# A helical minibinder against 2-iminobutanoate/2-iminopropanoate deaminase

## The covered surface

The binder covers a surface made almost entirely of loops on a eukaryotic 2-iminobutanoate/2-iminopropanoate deaminase. It is 66 residues long and lays two helices across them. All structures and changes in binding here are computed, with nothing measured in the lab.

Target sequence: MTSLIKKVIGTAKAPKAIGPYSQAVLVDKTIYISGQVGRDPASGQLVPGGVVEETKQALNNIGEVLKAANCNFTNVVKTTVLLADINDFGTVNEVYQQYFKSNFPARAAYQVSALPMGARVEIEAVAVTGPLTTALP

Starting binder: SSELKERILDRIFRRLFRIAWRIERRLYRAARRAGTKAARRRAARLVRRVYRIAGQIFLRARRALQ

Structure prediction before any mutation:
Amino acid sequence: MTSLIKKVIGTAKAPKAIGPYSQAVLVDKTIYISGQVGRDPASGQLVPGGVVEETKQALNNIGEVLKAANCNFTNVVKTTVLLADINDFGTVNEVYQQYFKSNFPARAAYQVSALPMGARVEIEAVAVTGPLTTALP
Amino acid sequence: SSELKERILDRIFRRLFRIAWRIERRLYRAARRAGTKAARRRAARLVRRVYRIAGQIFLRARRALQ
Repeated sequence: MTSLIKKVIGTAKAPKAIGPYSQAVLVDKTIYISGQVGRDPASGQLVPGGVVEETKQALNNIGEVLKAANCNFTNVVKTTVLLADINDFGTVNEVYQQYFKSNFPARAAYQVSALPMGARVEIEAVAVTGPLTTALP
Repeated sequence: SSELKERILDRIFRRLFRIAWRIERRLYRAARRAGTKAARRRAARLVRRVYRIAGQIFLRARRALQ
């Protein structure tokens, strides 16, 4: 192969891109997934219920994008968790642990001044296609 | 046809959310000028409402095309 292929990944089961971005792109074996806020795919609205429900929905949206690339949460190697308020981090972690149960991805988490749509949380992910074997130290 | 309905709905969705996005930018710009945590929280609440309205309008349009 004389050049790499950038494949645009998308699904109607995740919120439509409403700006100059793709839901995800795949290059080589690496999937770069756009940050997700807790939007309901059908209505485009942030889900009610505060940071708990927004975190669930954001991770469900990531899950749908992963499925579109024939992947799941075990393929995720890196996450970034953006918070409207750092004091929500404990609550976000409780939800996060329902999706990432062992062999956790590398992670950054931090507070920002504002999130799109007035969201309480935004999560982006990087995944690698194919079966992964975890080598523990 | 099913394909035509999908294209019409996509156009409606993009227009509604582009309008919401322009309002969002104005609200966050005003909050940034005020420079307070309270102003940012108020802007976030208003932005949530704007997107809720856009979403409701879209769902009504989708029902009308059924």

Binder helix 1 runs past target Lys16 and Ile18 toward the Ser113–Arg120 loop. Helix 2 meets that loop too, along with target Ser43–Leu46. Each step mutates the parent sequence, meaning the best design so far, and is compared with it.

## The loops around Lys16 and Met117

In step 1, p.Asp10Lys + p.Tyr28Leu gives a far poorer predicted binder, with no reliable placement on the target. Both sit in helix 1, where Asp10 forms a salt bridge with target Lys16 and Tyr28 rests on target Ala114, hydrogen bonding to the backbone of Leu115 and Gly118. Lysine brings a like charge and leucine lacks the hydroxyl, so either could be responsible.

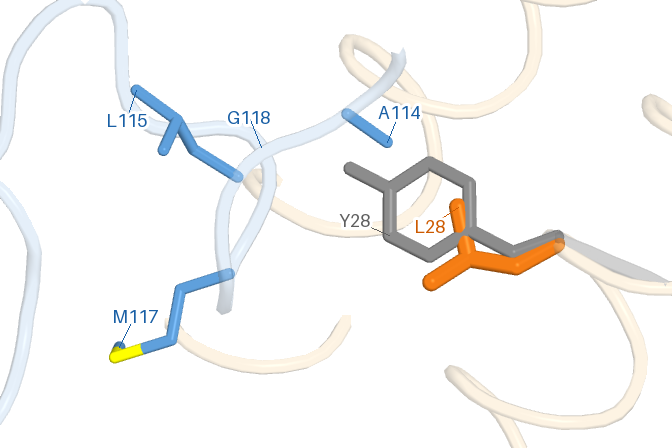
Mutation p.Tyr28Leu, overlaid on the parent's pose near target Ala114, Leu115 and Gly118, with the old side chain gray, the new one orange and target residues blue. These views use one predicted model apiece and draw its polar contacts as dashes; the text goes by what most predictions agree on, which may be fewer bonds.

Step 2 makes p.Val47Gln in helix 2, and predicted affinity is lower. Valine lies against target Met117, whereas the variant's pose is uncertain. A longer, polar amide probably suits the greasy methionine less well.

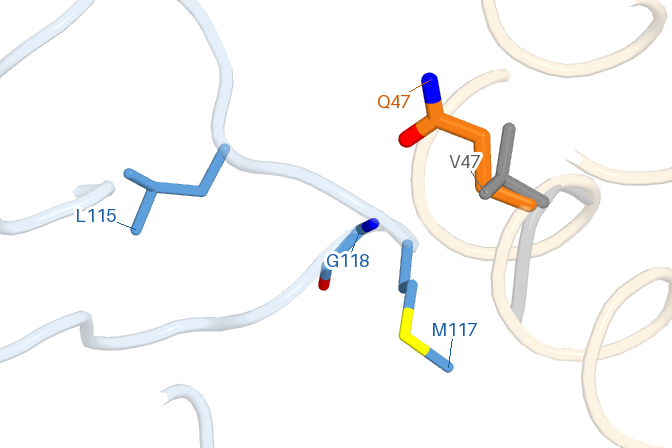
Mutation p.Val47Gln beside target Leu115, Met117 and Gly118.

With p.Phe17Val + p.Val47Arg in step 3, predicted affinity is much lower, and no dependable pose emerges. Phe17 in helix 1 covers target Ile18 and Gly44, which valine may be too short to do, while arginine puts a charge at the Met117 contact. The effects cannot be separated.

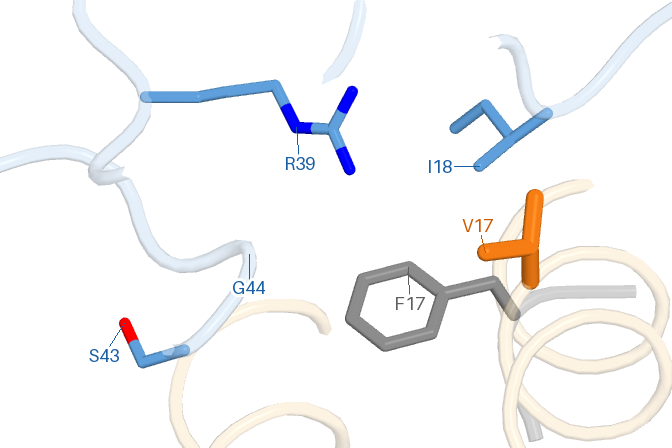
Mutation p.Phe17Val, overlaid on the parent's pose near target Ile18 and Gly44.

## Arg120 and the adjoining loop

Step 4, p.Arg41Glu, yields a better predicted binder. Arg41 in helix 2 has no lasting target contact, but glutamate forms a salt bridge with target Arg120. Binder Lys37 also pairs with target Asp85, and binder Val47 now touches Gly118. Replacing a positive charge with a negative one near Arg120 plausibly helps the helix settle. This variant becomes the parent sequence.

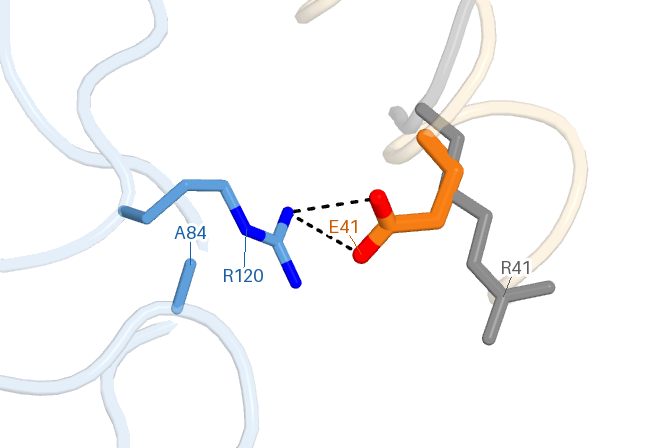
Mutation p.Arg41Glu with target Ala84 and Arg120.

Step 5 introduces p.Glu24Ile, and predicted affinity is far lower. Glu24 in helix 1 hydrogen bonds to the backbone of target Met117. An isoleucine side chain cannot do this, which may be why the variant has no well-defined pose.

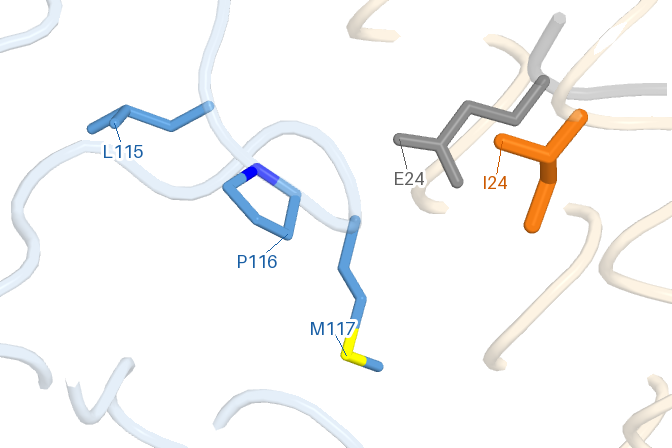
Mutation p.Glu24Ile beside target Pro116 and Met117.

In step 6, p.Glu24Ala + p.Phe58Ile is a much poorer predicted binder, and its position on the target is unresolved. Phe58 in helix 2 only grazes target Ala42. Given step 5, losing the Glu24 hydrogen bond could be enough, although a contribution from position 58 remains possible.

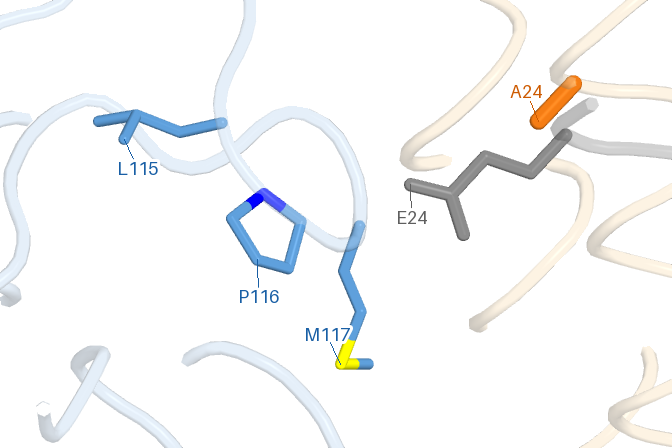
Mutation p.Glu24Ala beside target Pro116 and Met117.

Predicted affinity is lower with p.Glu41Arg + p.Val47Thr in step 7. The salt bridges to target Arg120 and Asp85 disappear, and threonine keeps the contact with target Met117 but not Gly118. Because this reverses step 4, the threonine's own effect is unclear.

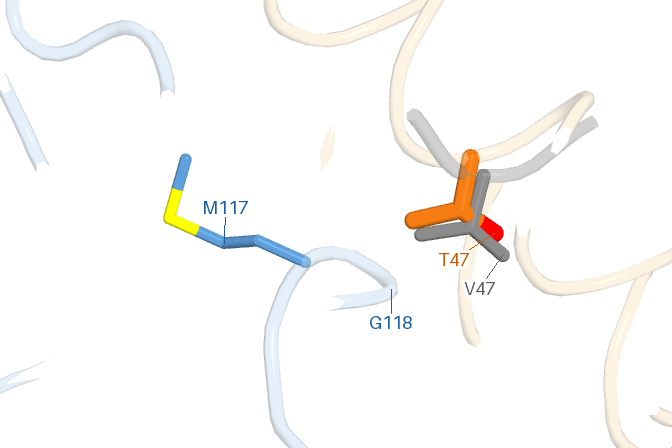
Mutation p.Val47Thr with target Met117 and Gly118.

## The Lys16–Ile18 patch and the Met117 loop

Step 8, p.Arg14Asp, leaves predicted affinity about the same. Arg14 in helix 1 hydrogen bonds to the backbone of target Ala17. Aspartate instead pairs with target Lys16, while binder Asp10 loses that partner, so one salt bridge seems simply to replace another. The parent sequence stays.

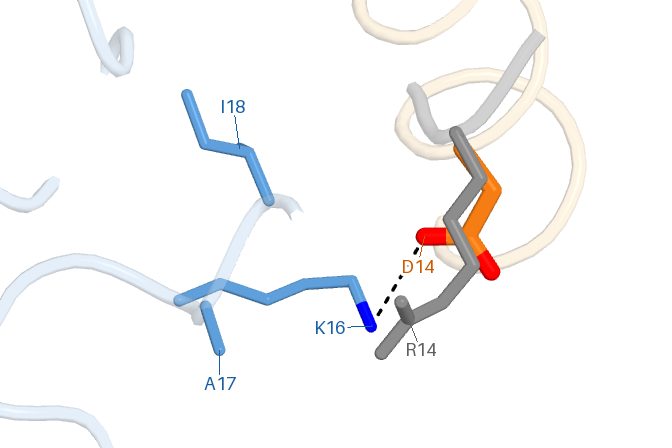
Mutation p.Arg14Asp with target Lys16, Ala17 and Ile18.

Step 9 combines p.Asp10Trp + p.Val47Asp and produces a far poorer predicted binder that cannot be placed with confidence. Tryptophan removes the acid facing target Lys16, and aspartate puts a charge where valine meets target Met117 and Gly118. Both are plausible costs.

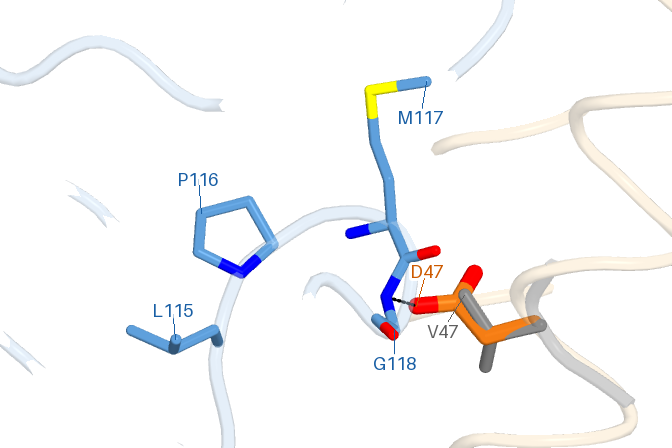
Mutation p.Val47Asp near target Met117 and Gly118.

For p.Phe13Leu + p.Glu41Asp, step 10, predicted affinity is essentially unchanged. Phe13 in helix 1 touches target Lys16 and Ile18, and leucine retains only Ile18. The shorter Asp41 makes no stable bridge to target Arg120, hinting that the charge at binder position 41 matters more than the bridge itself. Neither mutation is kept.

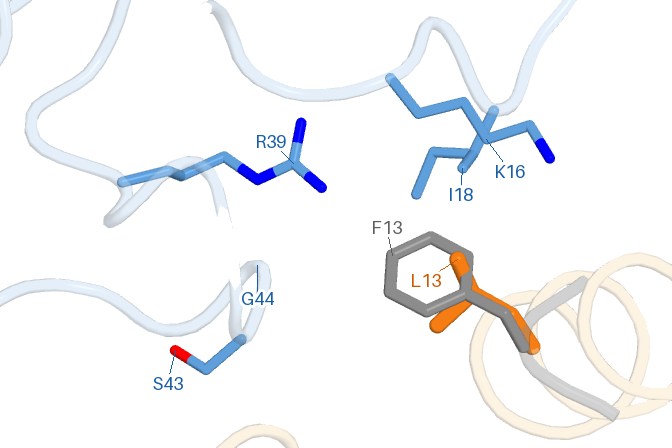
Mutation p.Phe13Leu with target Lys16 and Ile18.

In step 11, p.Asp10Asn + p.Tyr28Arg makes predicted affinity much lower and leaves the pose in doubt. Asparagine lacks the charge that pairs with target Lys16, and flexible arginine may not reproduce the tyrosine's fit against target Ala114, Leu115 and Gly118. As in step 1, the two positions change together, so neither can be singled out.

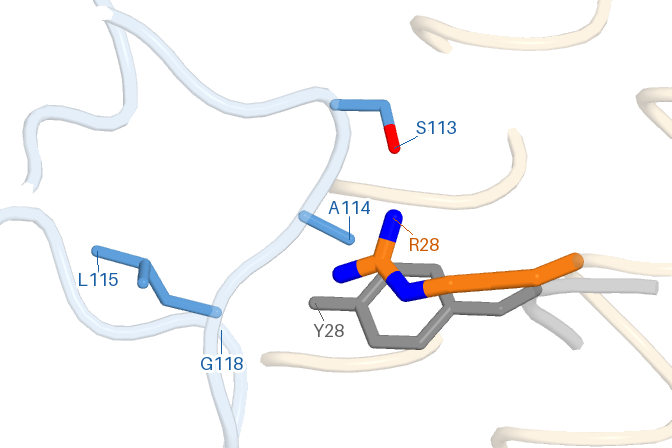
Mutation p.Tyr28Arg near target Ala114, Leu115 and Gly118.

Step 12, p.Phe13His + p.Val47Ile, gives a comparable predicted binder. Histidine gives up the Lys16 contact and only brushes target Ile18, Arg39, Ser43 and Gly44. Isoleucine stays on target Met117, though not Gly118. Both may be tolerated, or their effects may cancel, and the parent sequence is retained.

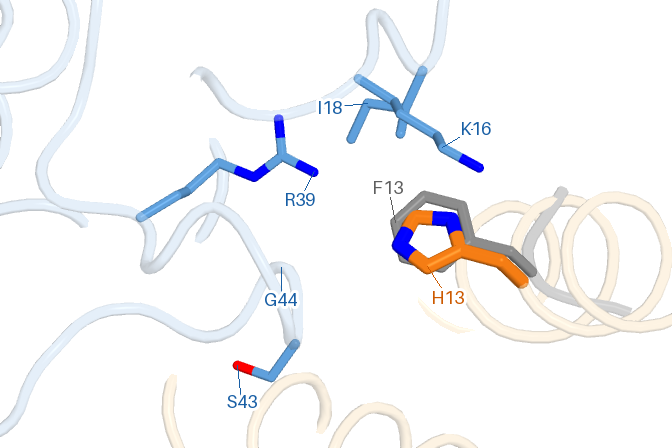
Mutation p.Phe13His among target Ile18, Arg39, Ser43 and Gly44.

With p.Glu41Ala + p.Tyr51Leu, step 13 arrives at a much poorer predicted binder without a trustworthy pose. Alanine removes the charge facing target Arg120, and leucine replaces a helix 2 ring that lies on target Met117. The starting design docks without Glu41, which casts suspicion on the lost ring without isolating it.

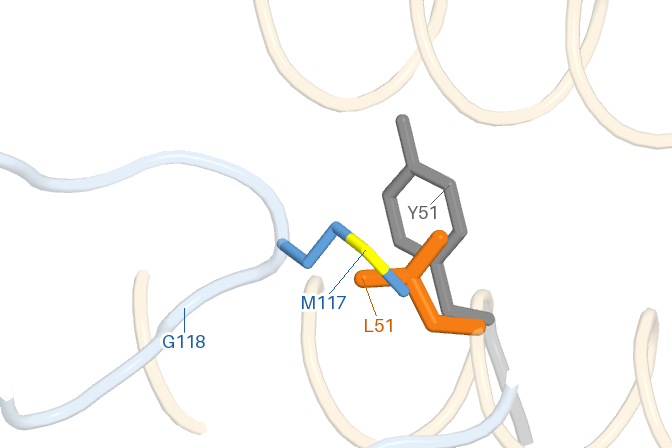
Mutation p.Tyr51Leu, overlaid on the parent's pose near target Met117 and Gly118.

Step 14 tests p.Arg14Asp + p.Arg15Ile, and predicted affinity holds roughly level. Asp14 again trades the hydrogen bond to target Ala17 for a salt bridge with Lys16. Position 15 in helix 1 has no persistent target contact as either residue and appears to matter little. The pair is not carried forward.

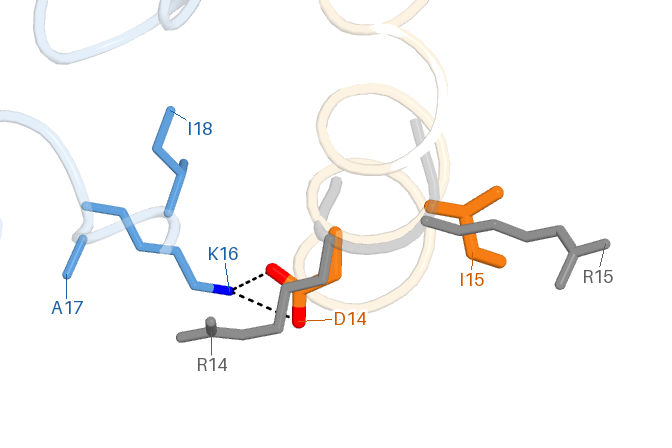
Mutations p.Arg14Asp + p.Arg15Ile near target Lys16, Ala17 and Ile18.

## The Arg39–Gln45 loop and Met117

Predicted affinity is higher in step 15, with p.Phe13Tyr + p.Arg52Glu. Tyrosine keeps the contacts with target Lys16 and Ile18, adds Gly44 and hydrogen bonds to Arg39. In helix 2, Glu52 only skims target Gln45, losing Arg52's backbone hydrogen bond there. The Lys37 bridge to target Asp85 and the Val47 contact with target Gly118 also lapse. The new hydroxyl may outweigh these losses, but the credit belongs to the pair, and both enter the parent sequence.

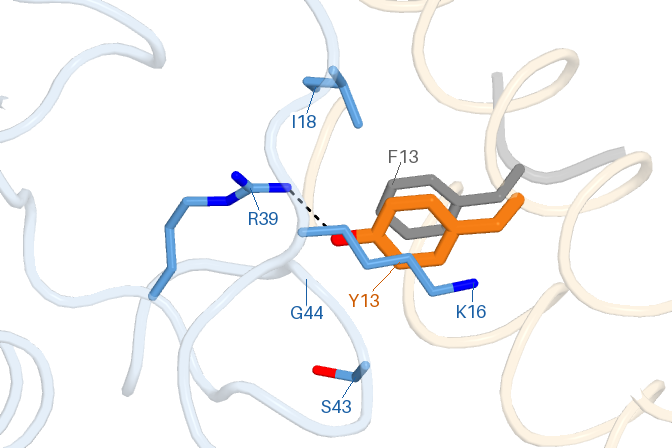
Mutation p.Phe13Tyr among target Lys16, Ile18, Arg39 and Gly44.

Step 16, p.Tyr13Phe + p.Arg15Ile, results in a poorer predicted binder. Phenylalanine touches the same target Lys16, Ile18 and Gly44 but loses the bond to Arg39. Binder Val47 regains target Gly118 and binder Glu52 forms a backbone hydrogen bond with Gln45, evidently without compensating. Ile15 still makes no lasting contact and seemed harmless in step 14, so the missing hydroxyl is the likelier cause.

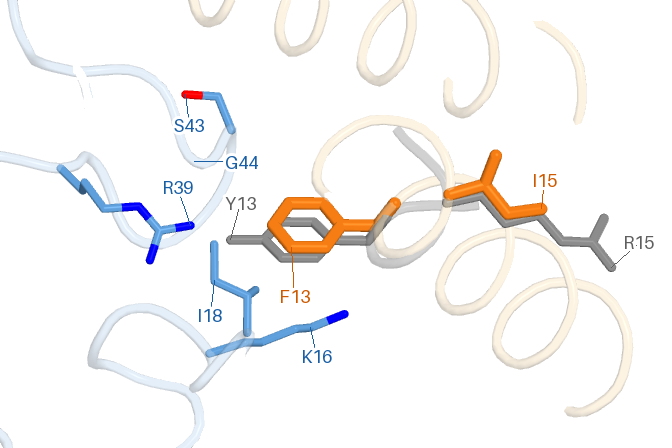
Mutations p.Tyr13Phe + p.Arg15Ile near target Lys16, Ile18, Arg39 and Gly44.

After p.Leu59Tyr in step 17, predicted affinity is lower. Leucine, toward the end of helix 2, rests against target Ser43, while tyrosine finds no consistent contact. The larger ring probably fits this spot less well.

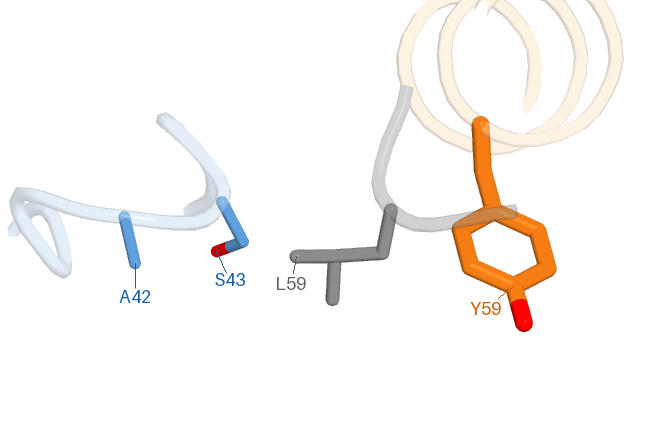
Mutation p.Leu59Tyr near target Ala42 and Ser43.

In step 18, p.Val47Ile + p.Ile57Ser makes a better predicted binder, and both mutations are kept. Isoleucine lies on target Met117 as valine does, and position 57 in helix 2 has no stable target contact before or after. Binder Glu24 gains contact with target Pro116, and binder Lys37 pairs with Asp85 again. However, binder Arg48 loses its bridge to target Glu54 and sits near the like-charged Arg120. These mixed changes do not clearly explain the gain, and neither mutation is tested alone.

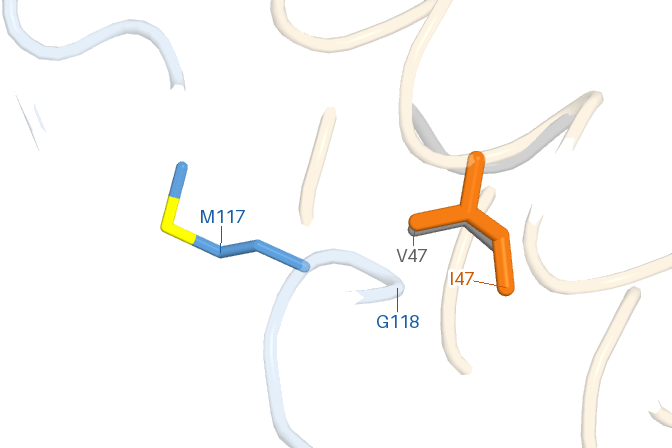
Mutation p.Val47Ile with target Met117 and Gly118.

## The whole interface

The best design carries p.Phe13Tyr + p.Arg41Glu + p.Val47Ile + p.Arg52Glu + p.Ile57Ser. It is a far better predicted binder than the start, and its interface is modelled with confidence.

Final binder: SSELKERILDRIYRRLFRIAWRIERRLYRAARRAGTKAARERAARLIRRVYEIAGQSFLRARRALQ

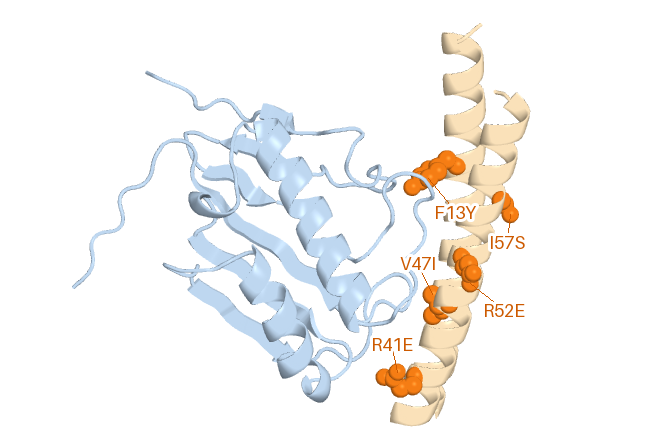
The final complex, with the target pale blue, the binder pale orange and side chains that differ from the start as orange spheres.

## What this target wants

At the target's Met117 loop, the predictions favor nonpolar packing combined with hydrogen bonds to the backbone. Binder position 47 suits valine or isoleucine, and Glu24 supplies a hydrogen bond that nonpolar replacements cannot. Tyr28 and Tyr51 look worth keeping, as does Phe17 over target Ile18, though all three are only changed alongside other mutations.

Around the edges, the predictions favor an acid at binder position 41 facing target Arg120, and probably one at position 10 or 14 facing Lys16. Position 13 tolerates several side chains, but tyrosine appears best, reaching target Arg39. Position 59 prefers leucine to tyrosine against target Ser43.

The predictions argue against polar or charged side chains at binder position 47, nonpolar ones at 24, arginine at 41, and smaller replacements for the rings at 17, 28 and 51.